User: The target is an XRE family transcriptional regulator from Comamonadaceae.

Target sequence: MPRVVANKPQPRDSASGKELERLQQAFGEHLRALRHDRLITIEQLAELAGLHPNYVGSVERGERNLSLFNIWRLAGGLEVSVSQLVETLPARVVKRVRRAG

Starting nanobody sequence: QVQLVESGGGLVQAGGSLRLSCAASGSIFSKYVTGWYRQAPGKQRELVAAINKSGRIKYADSVKGRFTLSRDNAKNTVYLQMNSLKPEDTAVYYCNVDGGRDYWGQGTQVTVSS

Predicted starting complex, target first:
């Protein structure tokens, strides 16, 4: 069964939505763990990162797909590198597809 | 859904002691930062003490040396031993779990008379 690469934008399907949810949850859990290790509140991290506390809370709950800029701000607020902040994210496995004739 | 039930509050004379307890409906205290906040009339809610999953504890400066936070993960319960109580400790004390979303108990009143 051949796989055809779409030639125009496609709406997000349920499989992509589940991948996004997994990614957001993994990031949020790691962010919370790093913040918890430092015993600072969401309000304190938000102040250090220059972000709103409601936004930081929603990130920790896995509800946000963050910009690179906001990842960088959060890493700075925690005094960790960006690589430390993203290190627990799951690898995405992309299957090679074969064209069937 | 997490339910937190505080107990142990009451009226006590200055210099006295109380022990607060907070029991949770799930195995959450080993995973999250848990602890106690308090709110006196006309003031903002403030941190009293918190413990993280590794067992590190942070106290407000105003209670250091007088209050001791402890956790029993097997009973899913946290305790706040409050010694050398002062009238300024009078407040509603709230159990809190910081799990990315705050969970709060109903609060227990502590009143310290002079």
């Amino acid at each position: 069964m051949p796989r055809v690469v779409a030639n125009k934008p496609q709406p997000r399907d349920s499989a992509s939505g589940k991948e996004l949810e997994r990614l957001q949850q993994a990031f949020g859990e790691h962010l919370r763990a790093l913040r918890h290790d430092r015993l600072i509140t969401i309000e304190q991290l938000a102040e250090l990162a220059g972000l709103h506390p409601n936004y930081v809370g929603s990130v920790e709950r896995g509800e946000r797909n963050l910009s690179l800029f906001n990842i960088w701000r959060l890493a700075g607020g925690l005094e960790v590198s960006v690589s430390q902040l993203v290190e627990t994210l799951p690898a995405r496995v992309v299957k090679r597809v074969r064209r069937a004739g | 859904q997490v339910q937190l039930v505080e107990s142990g509050g009451g009226l006590v004379q200055a210099g006295g002691s109380l022990r607060l307890s907070c029991a949770a409906s799930g195995s959450i205290f080993s995973k999250y930062v848990t602890g106690w906040y308090r709110q006196a009339p006309g003031k903002q809610r403030e941190l009293v003490a918190a413990i993280n999953k590794s067992g590190r504890i942070k106290y407000a400066d105003s209670v250091k040396g007088r209050f001791t936070l402890s956790r029993d993960n097997a009973k899913n319960t946290v305790y706040l031993q409050m010694n050398s109580l002062k009238p300024e400790d009078t407040a509603v004390y709230y159990c809190n779990v910081d799990g990315g979303r705050d969970y709060w108990g109903q609060g227990t009143q502590v009143t310290v008379s002079s």

Expert: All structures and binding outcomes here are computed predictions, not laboratory measurements.

User: The binder's Arg101, in CDR3, rests against target Arg61 despite their like charges. Is Arg101 to Ser a good or bad idea for binding?

Expert: A bad idea; predicted binding drops sharply. No reliable bound arrangement emerges, perhaps because serine is too small to replace the packing against target Arg61. The starting design remains the parent sequence.

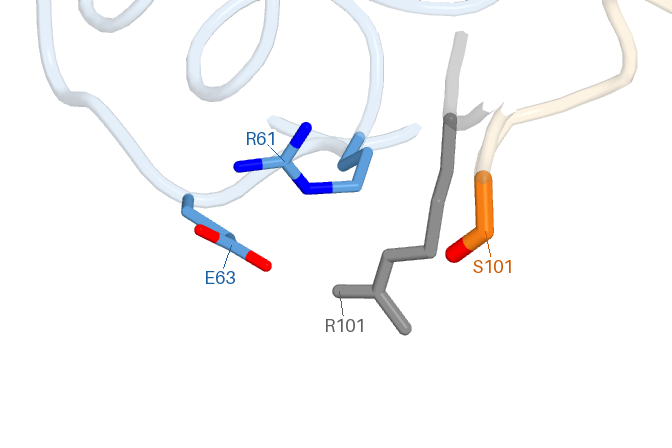
Binder Arg101 to Ser near target Arg61 and Glu63, with the old side chain gray, the new one orange and target residues blue. These views use one predicted model apiece and draw its polar contacts as dashes; the text follows the consensus of the predictions, so the two can differ.

User: Binder Arg56 touches target Leu39 and hydrogen-bonds to the Asp37 backbone. Binder Asp98 forms a salt bridge with target Arg35, bonds to His36 and lies near Glu60. How do Arg56 to Lys and Asp98 to Ser together affect the bound state?

Expert: The modelled bound state is stabilised, and this design becomes the parent sequence. Lys56 keeps the old contacts and adds a salt bridge to target Asp37. Ser98 hydrogen-bonds to target Arg35, His36 and the Ile42 backbone, and touches Thr41. Binder Tyr37 now reaches target Thr41 and Gln44, while binder Asp102 bonds to the target's Ile42 backbone. Less repulsion from target Glu60 may help, but neither edit can be credited alone.

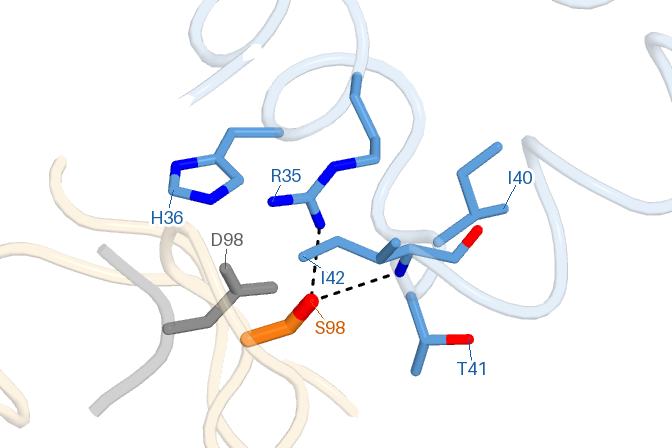
Binder Asp98 to Ser among target Arg35, His36, Thr41 and Ile42.

User: In CDR2, binder Asn52 hydrogen-bonds to the target's His36 backbone and touches Leu39. With Asn52 to Asp, does the design bind more tightly or more loosely than the parent sequence?

Expert: Far more loosely, by prediction, so Asn52 stays. The complex has no dependable pose. Asparagine can donate a hydrogen bond to a backbone carbonyl, and aspartate's inability to do so is a likely cause.

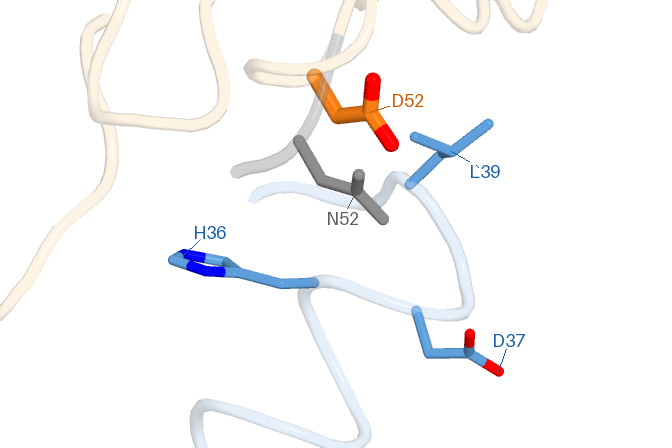
Binder Asn52 to Asp beside target His36, Asp37 and Leu39.

User: Binder Val33, in CDR1, sits against target His36 and Leu39. Any binding penalty from Val33 to Leu?

Expert: None; it's a predicted bonus, and Leu33 is carried forward. It keeps both contacts and also reaches target Ile40, suggesting that the longer side chain fills this nonpolar patch better. Binder Gly100 gains a backbone hydrogen bond to target Glu60, while binder Gly99 loses one to target Arg32.

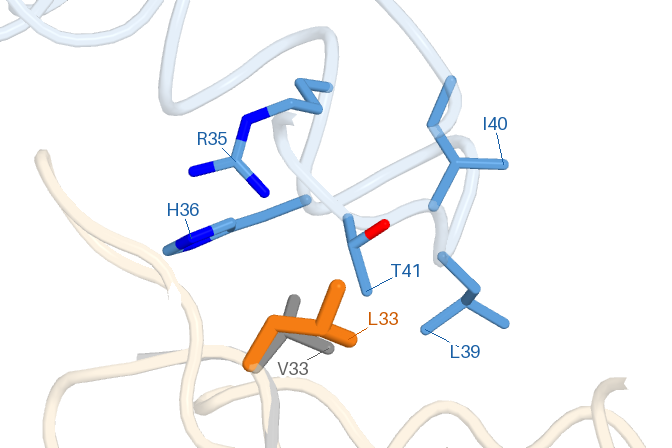
Binder Val33 to Leu with target His36, Leu39 and Ile40.

User: Binder Asp102 touches target Ile42 and hydrogen-bonds to the backbone of Ile42 and Glu43, close to Glu43's negative charge. Would Asp102 to Leu hurt how the binder sticks?

Expert: Yes, it's predicted to hurt badly, and the edit is dropped. The binder cannot be placed with confidence. Leucine removes the like charge but cannot accept those hydrogen bonds, which probably matter more.

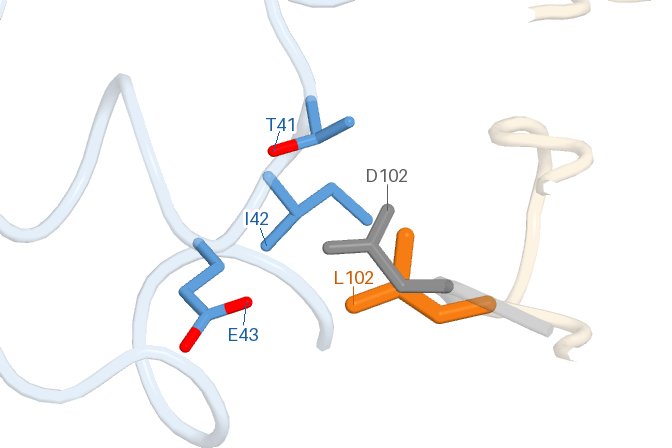
Binder Asp102 to Leu, laid onto the earlier design's pose, near target Ile42 and Glu43.

User: What about Asp102 to Trp, replacing the same partner of the target's Ile42 and Glu43 backbone: good idea or bad?

Expert: Bad; computed affinity falls steeply, so Asp102 stays. Again there is no convincing pose. A large ring apparently cannot substitute for a small hydrogen-bond acceptor, and it may crowd the site.

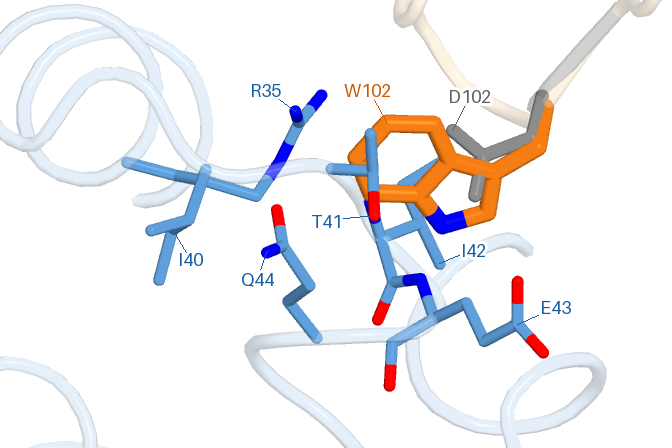
Binder Asp102 to Trp, overlaid on the earlier pose, with target Thr41, Ile42, Glu43 and Gln44.

User: Binder Leu33 contacts target His36, Leu39 and Ile40, while binder Gly99 only grazes target Arg32, Arg35, His36 and Glu60. How would you characterise the impact of Leu33 to Ala with Gly99 to Leu?

Expert: The predicted bound state is strongly destabilised, and neither edit is kept. No trustworthy arrangement is found. Alanine may leave the nonpolar patch underfilled, or leucine may strain the loop where glycine fits, but the effects cannot be separated.

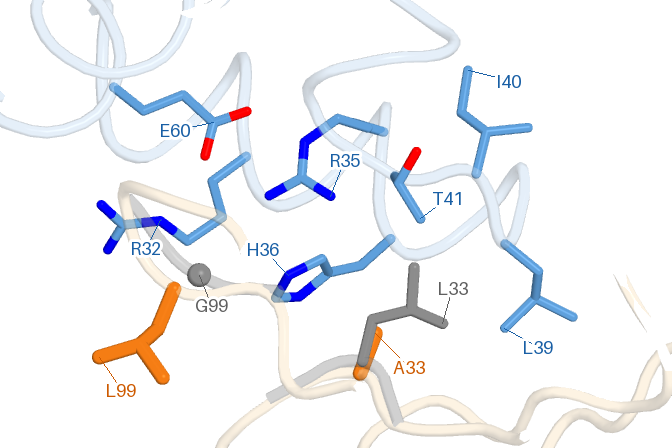
Binder Leu33 to Ala and Gly99 to Leu among target Arg32, Arg35, His36, Leu39 and Ile40.

User: Binder Ser98 hydrogen-bonds to target Arg35, His36 and the Ile42 backbone, and binder Arg101 lies against target Arg61. Do Ser98 to Glu and Arg101 to Lys make binding tighter or looser?

Expert: Much looser in the prediction, so the parent sequence stands. Glu98 forms a salt bridge with target Arg35 but loses the Ile42 bond, and Lys101 finds no lasting partner. Binder Leu47 picks up target Thr41, while binder Leu33, Tyr37 and Asn52 each lose some packing. The salt bridge seems too little to offset these combined losses.

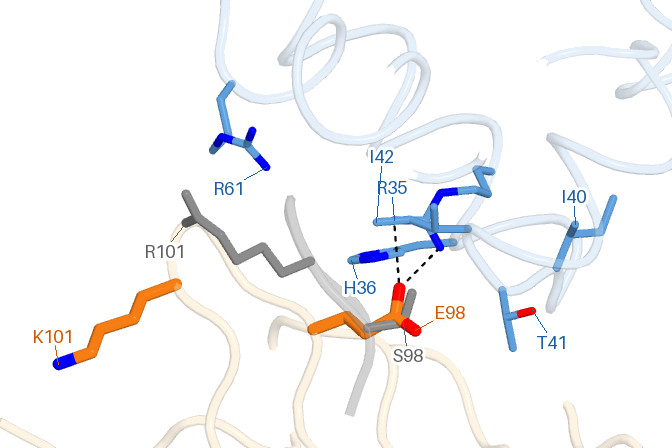
Binder Ser98 to Glu and Arg101 to Lys with target Arg35, His36, Ile42 and Arg61.

User: Binder Ile51 hardly reaches target Leu39, the binder's Gly100 backbone bonds to target Glu60 and Arg61, and binder Arg101 leans on that same arginine. Any penalty from Ile51 to Met, Gly100 to Asn and Arg101 to Tyr together?

Expert: None; predicted binding improves, and all three enter the parent sequence. Met51 remains peripheral. Asn100 and Tyr101 both pack against target Arg61 and hydrogen-bond to it, Asn100 through its backbone. The binder's Gly99 backbone gains bonds to target Arg32 and Arg35, though the bond to Glu60 goes and binder Tyr32 eases off target His36. Replacing a repelling charge with a ring plausibly helps, but this design isolates no single edit.

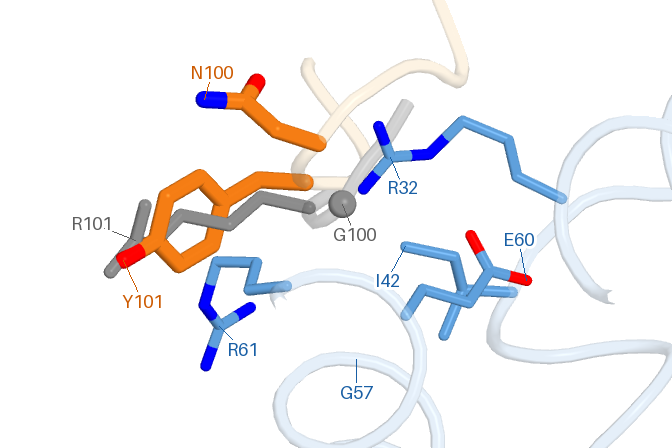
Binder Gly100 to Asn and Arg101 to Tyr near target Arg32, Glu60 and Arg61.

User: Binder Asp102 still holds the target backbone at Ile42 and Glu43. Would Asp102 to Phe hurt?

Expert: Yes, it's expected to hurt a great deal, and it is not kept. As with leucine and tryptophan, no clear pose forms, which supports a need for hydrogen-bond acceptors here.

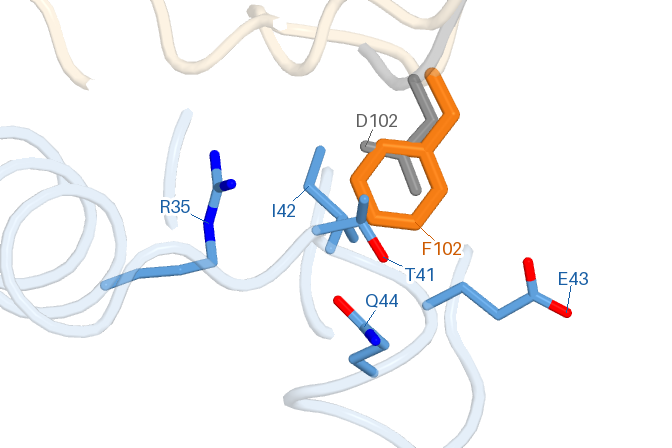
Binder Asp102 to Phe, placed on the earlier pose, beside target Thr41, Ile42 and Glu43.

User: Binder Tyr101 lies against target Arg61 and hydrogen-bonds to it. Is Tyr101 to Asp a good or bad idea?

Expert: A bad idea; predicted binding drops, and Tyr101 stays. Aspartate makes a salt bridge with target Arg61 but gives up the packing. Covering that arginine appears to be worth more than pairing with its charge.

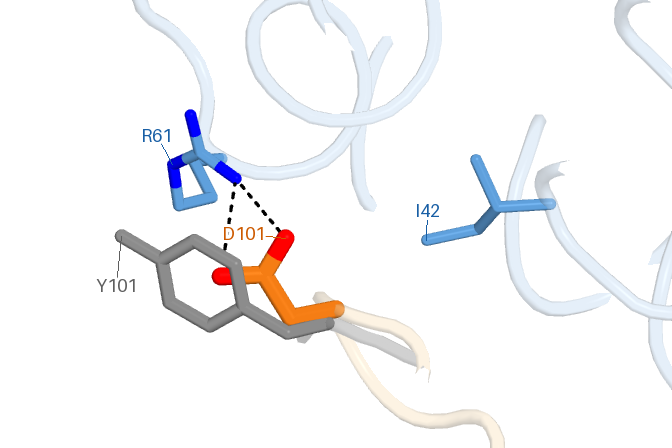
Binder Tyr101 to Asp with target Ile42 and Arg61.

User: Binder Leu33 touches target His36, Leu39 and Ile40; binder Ser98 meets target Arg35, His36, Thr41 and Ile42; and binder Asn100 contacts target Arg61. What do Leu33 to Thr, Ser98 to Asn and Asn100 to Phe do to the bound state?

Expert: The computed bound state is greatly destabilised, and all three are discarded. The pose is too uncertain for contacts to explain why. Poorer nonpolar packing at binder position 33 or crowding in CDR3 could contribute.

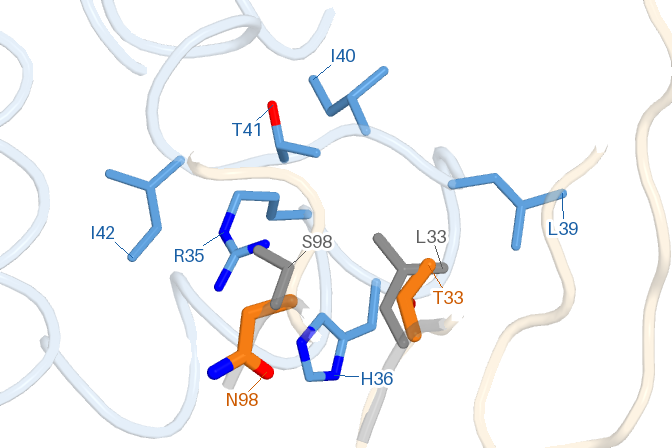
Binder Ser98 to Asn and Leu33 to Thr, laid onto the earlier pose, among target Arg35, His36, Leu39 and Ile42.

User: Tyr101 to Lys replaces the binder ring that rests on and bonds to target Arg61. Is that tighter or looser than the parent sequence?

Expert: Looser, as modelled, so tyrosine remains. Lys101 loses target Arg61 and only brushes Ile42. A flexible, positive chain is probably a poor partner for arginine's flat, positive end.

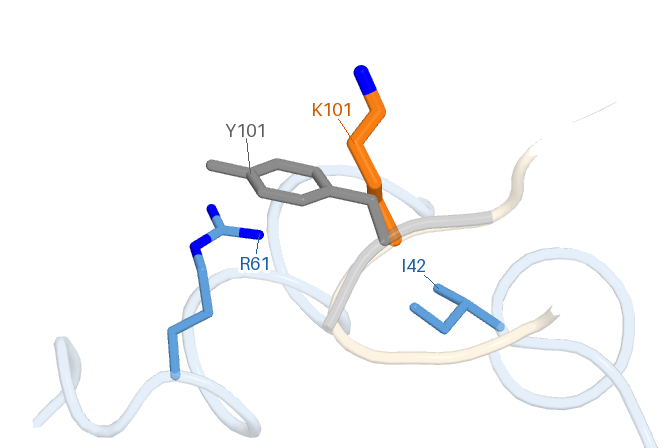
Binder Tyr101 to Lys near target Ile42 and Arg61.

User: Binder Tyr32 just skims target His36, while binder Ser98 bonds to target Arg35, His36 and Ile42. Any penalty from Tyr32 to Thr with Ser98 to Pro?

Expert: Yes, a large predicted penalty, and neither is retained. The binder finds no well-defined placement. Proline lacks both serine's hydroxyl and its backbone NH, which could explain the loss, though the other edit may share the blame.

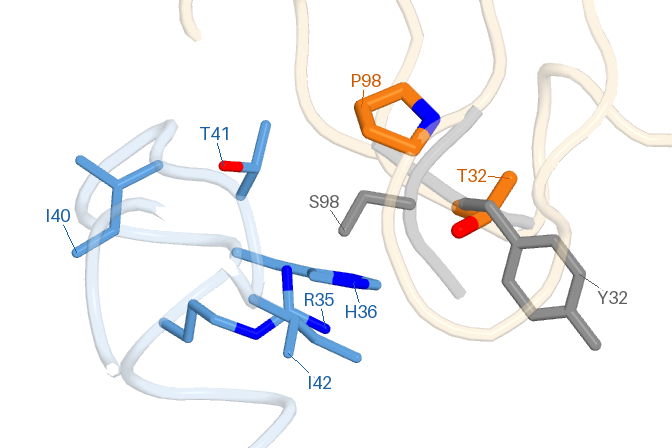
Binder Ser98 to Pro and Tyr32 to Thr with target Arg35, His36, Thr41 and Ile42.

User: Besides making those bonds, binder Ser98 touches target Thr41. Would Ser98 to Ala alone hurt?

Expert: Yes, it's predicted to hurt severely, so Ser98 stays. Ala98 still touches target Thr41 and bonds through its backbone to Arg35 and His36, but the bond to the Ile42 backbone disappears. Binder Asn52 also loses its bond to target His36. Since only the hydroxyl is removed, that group probably anchors this region.

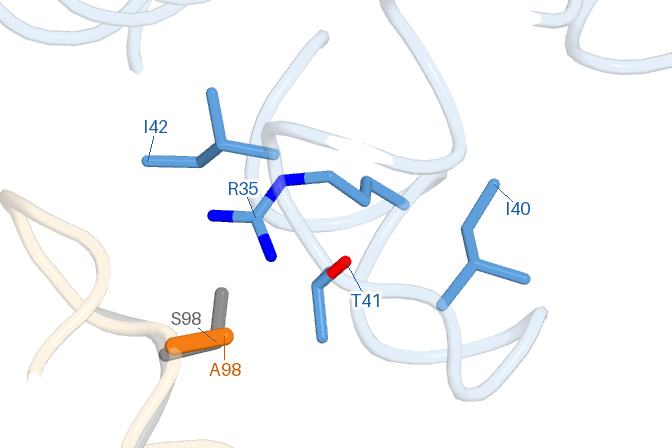
Binder Ser98 to Ala beside target Arg35, Thr41 and Ile42.

User: Back at binder Tyr101, with its packing and hydrogen bond to target Arg61, is Tyr101 to Phe a good or bad idea?

Expert: Neither, really. Predicted binding holds about steady, and the parent sequence keeps tyrosine. Phe101 lies against target Arg61 without the hydrogen bond, suggesting that the ring does most of the work.

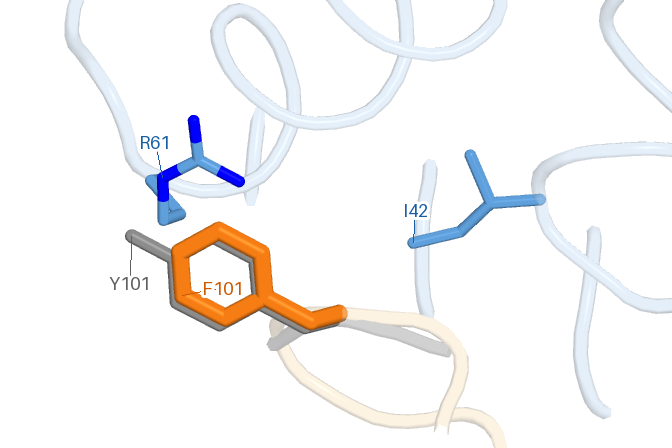
Binder Tyr101 to Phe alongside target Ile42 and Arg61.

User: Binder Lys56 pairs with target Asp37 and touches Leu39, the binder's Gly99 backbone bonds to target Arg32 and Arg35, and binder Tyr101 covers target Arg61. How do Lys56 to Val, Gly99 to Val and Tyr101 to Gln affect the bound state?

Expert: The modelled bound state is heavily destabilised, so none is carried forward. Val56 loses target Asp37, Val99 keeps only the bond to target Arg35, and Gln101 scarcely reaches target Ile42 and Arg61. Binder Tyr37 also loses its bond to target Gln44. New packing by binder Tyr32 and Asn100 apparently cannot compensate, and no one edit can be singled out.

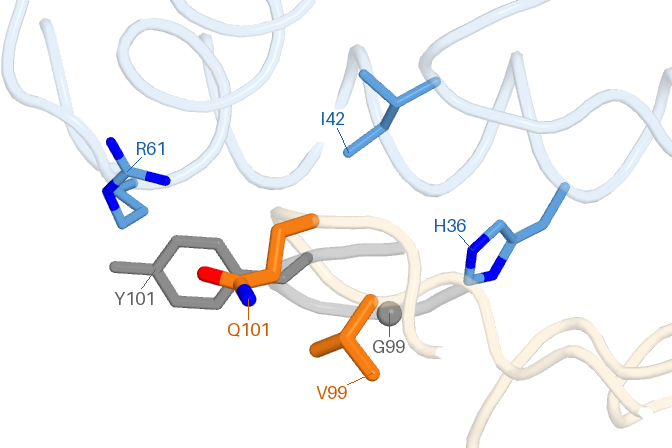
Binder Gly99 to Val and Tyr101 to Gln with target His36, Ile42 and Arg61.

User: Binder Lys58 bonds to the target's Arg38 backbone and touches Leu39, while binder Asp102 bonds to the target's Ile42 and Glu43 backbone. Does a design with Lys58 to Phe and Asp102 to Ser bind more tightly or more loosely?

Expert: It is expected to bind far more loosely, and the parent sequence is unchanged. No credible pose results. Phenylalanine cannot donate lysine's hydrogen bond, and serine may be a poor stand-in for a carboxylate, so either edit or both could be responsible.

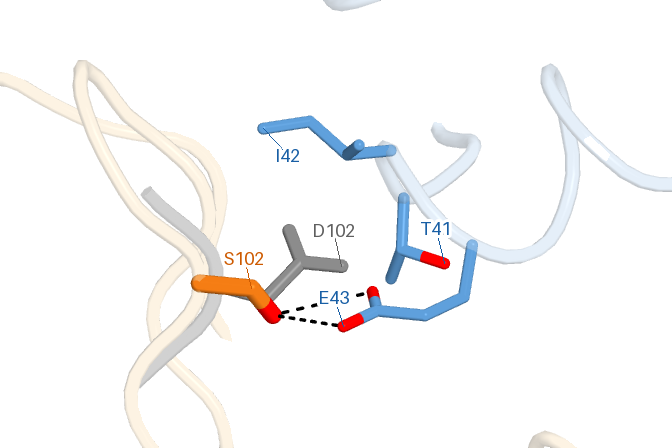
Binder Asp102 to Ser near target Thr41, Ile42 and Glu43.

User: Binder Asn52 contacts target His36 and Leu39; binder Ser98 meets target Arg35, His36, Thr41 and Ile42; and binder Gly99 bonds to target Arg32 and Arg35. Any penalty from Asn52 to Tyr, Ser98 to Gln and Gly99 to Glu?

Expert: Yes, a heavy computed penalty, and the edits are set aside. Without a reliable pose, the cause is unclear. All three add bulk, which may disrupt closely fitted hydrogen bonds.

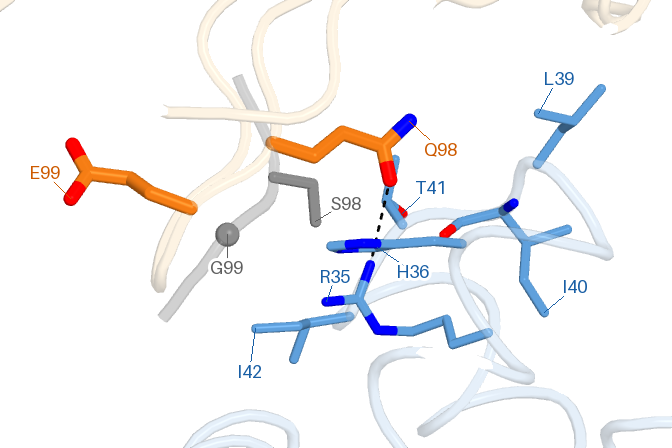
Binder Ser98 to Gln and Gly99 to Glu among target Arg35, His36, Thr41 and Ile42.

User: Which design is best overall?

Expert: The one carrying Val33 to Leu, Ile51 to Met, Arg56 to Lys, Asp98 to Ser, Gly100 to Asn and Arg101 to Tyr. It is predicted to bind far better than the start, with moderate confidence in its interface.

Its sequence is: QVQLVESGGGLVQAGGSLRLSCAASGSIFSKYLTGWYRQAPGKQRELVAAMNKSGKIKYADSVKGRFTLSRDNAKNTVYLQMNSLKPEDTAVYYCNVSGNYDYWGQGTQVTVSS

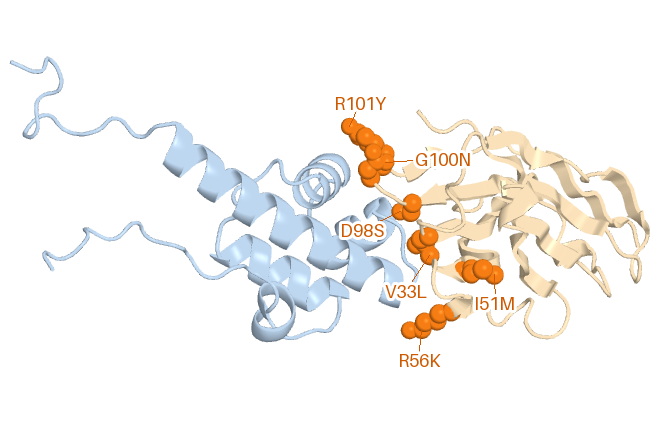
The whole final complex, with the target pale blue, the binder pale orange and side chains that differ from the start as orange spheres.

User: What does this target want from a binder?

Expert: The predictions favor short polar side chains that hydrogen-bond to the target's backbone: binder Asn52 to target His36, binder Ser98 to target Ile42, and binder Asp102 to target Ile42 and Glu43. They also favor leucine at binder position 33, against target His36, Leu39 and Ile40, and an aromatic ring at binder position 101, against target Arg61.

Binder Lys56 and Lys58 hold the target's Asp37 to Leu39 stretch, and the backbones of binder Gly99 and Asn100 engage target arginines, although these positions are only changed alongside others. The binder's framework Tyr37 adds contacts with target Thr41 and Gln44.

In the binder, the predictions argue against hydrophobic replacements for Asp102, an acid at 52, losing the hydroxyl at 98, and side chains at 101 that give up packing. Extra bulk at 98 or 99 also looks unfavorable, though only in combined edits. Charge matching alone is a poor guide here: the favored design tolerates a like charge near target Glu43, and a ring against target Arg61 is predicted to serve better than a salt bridge.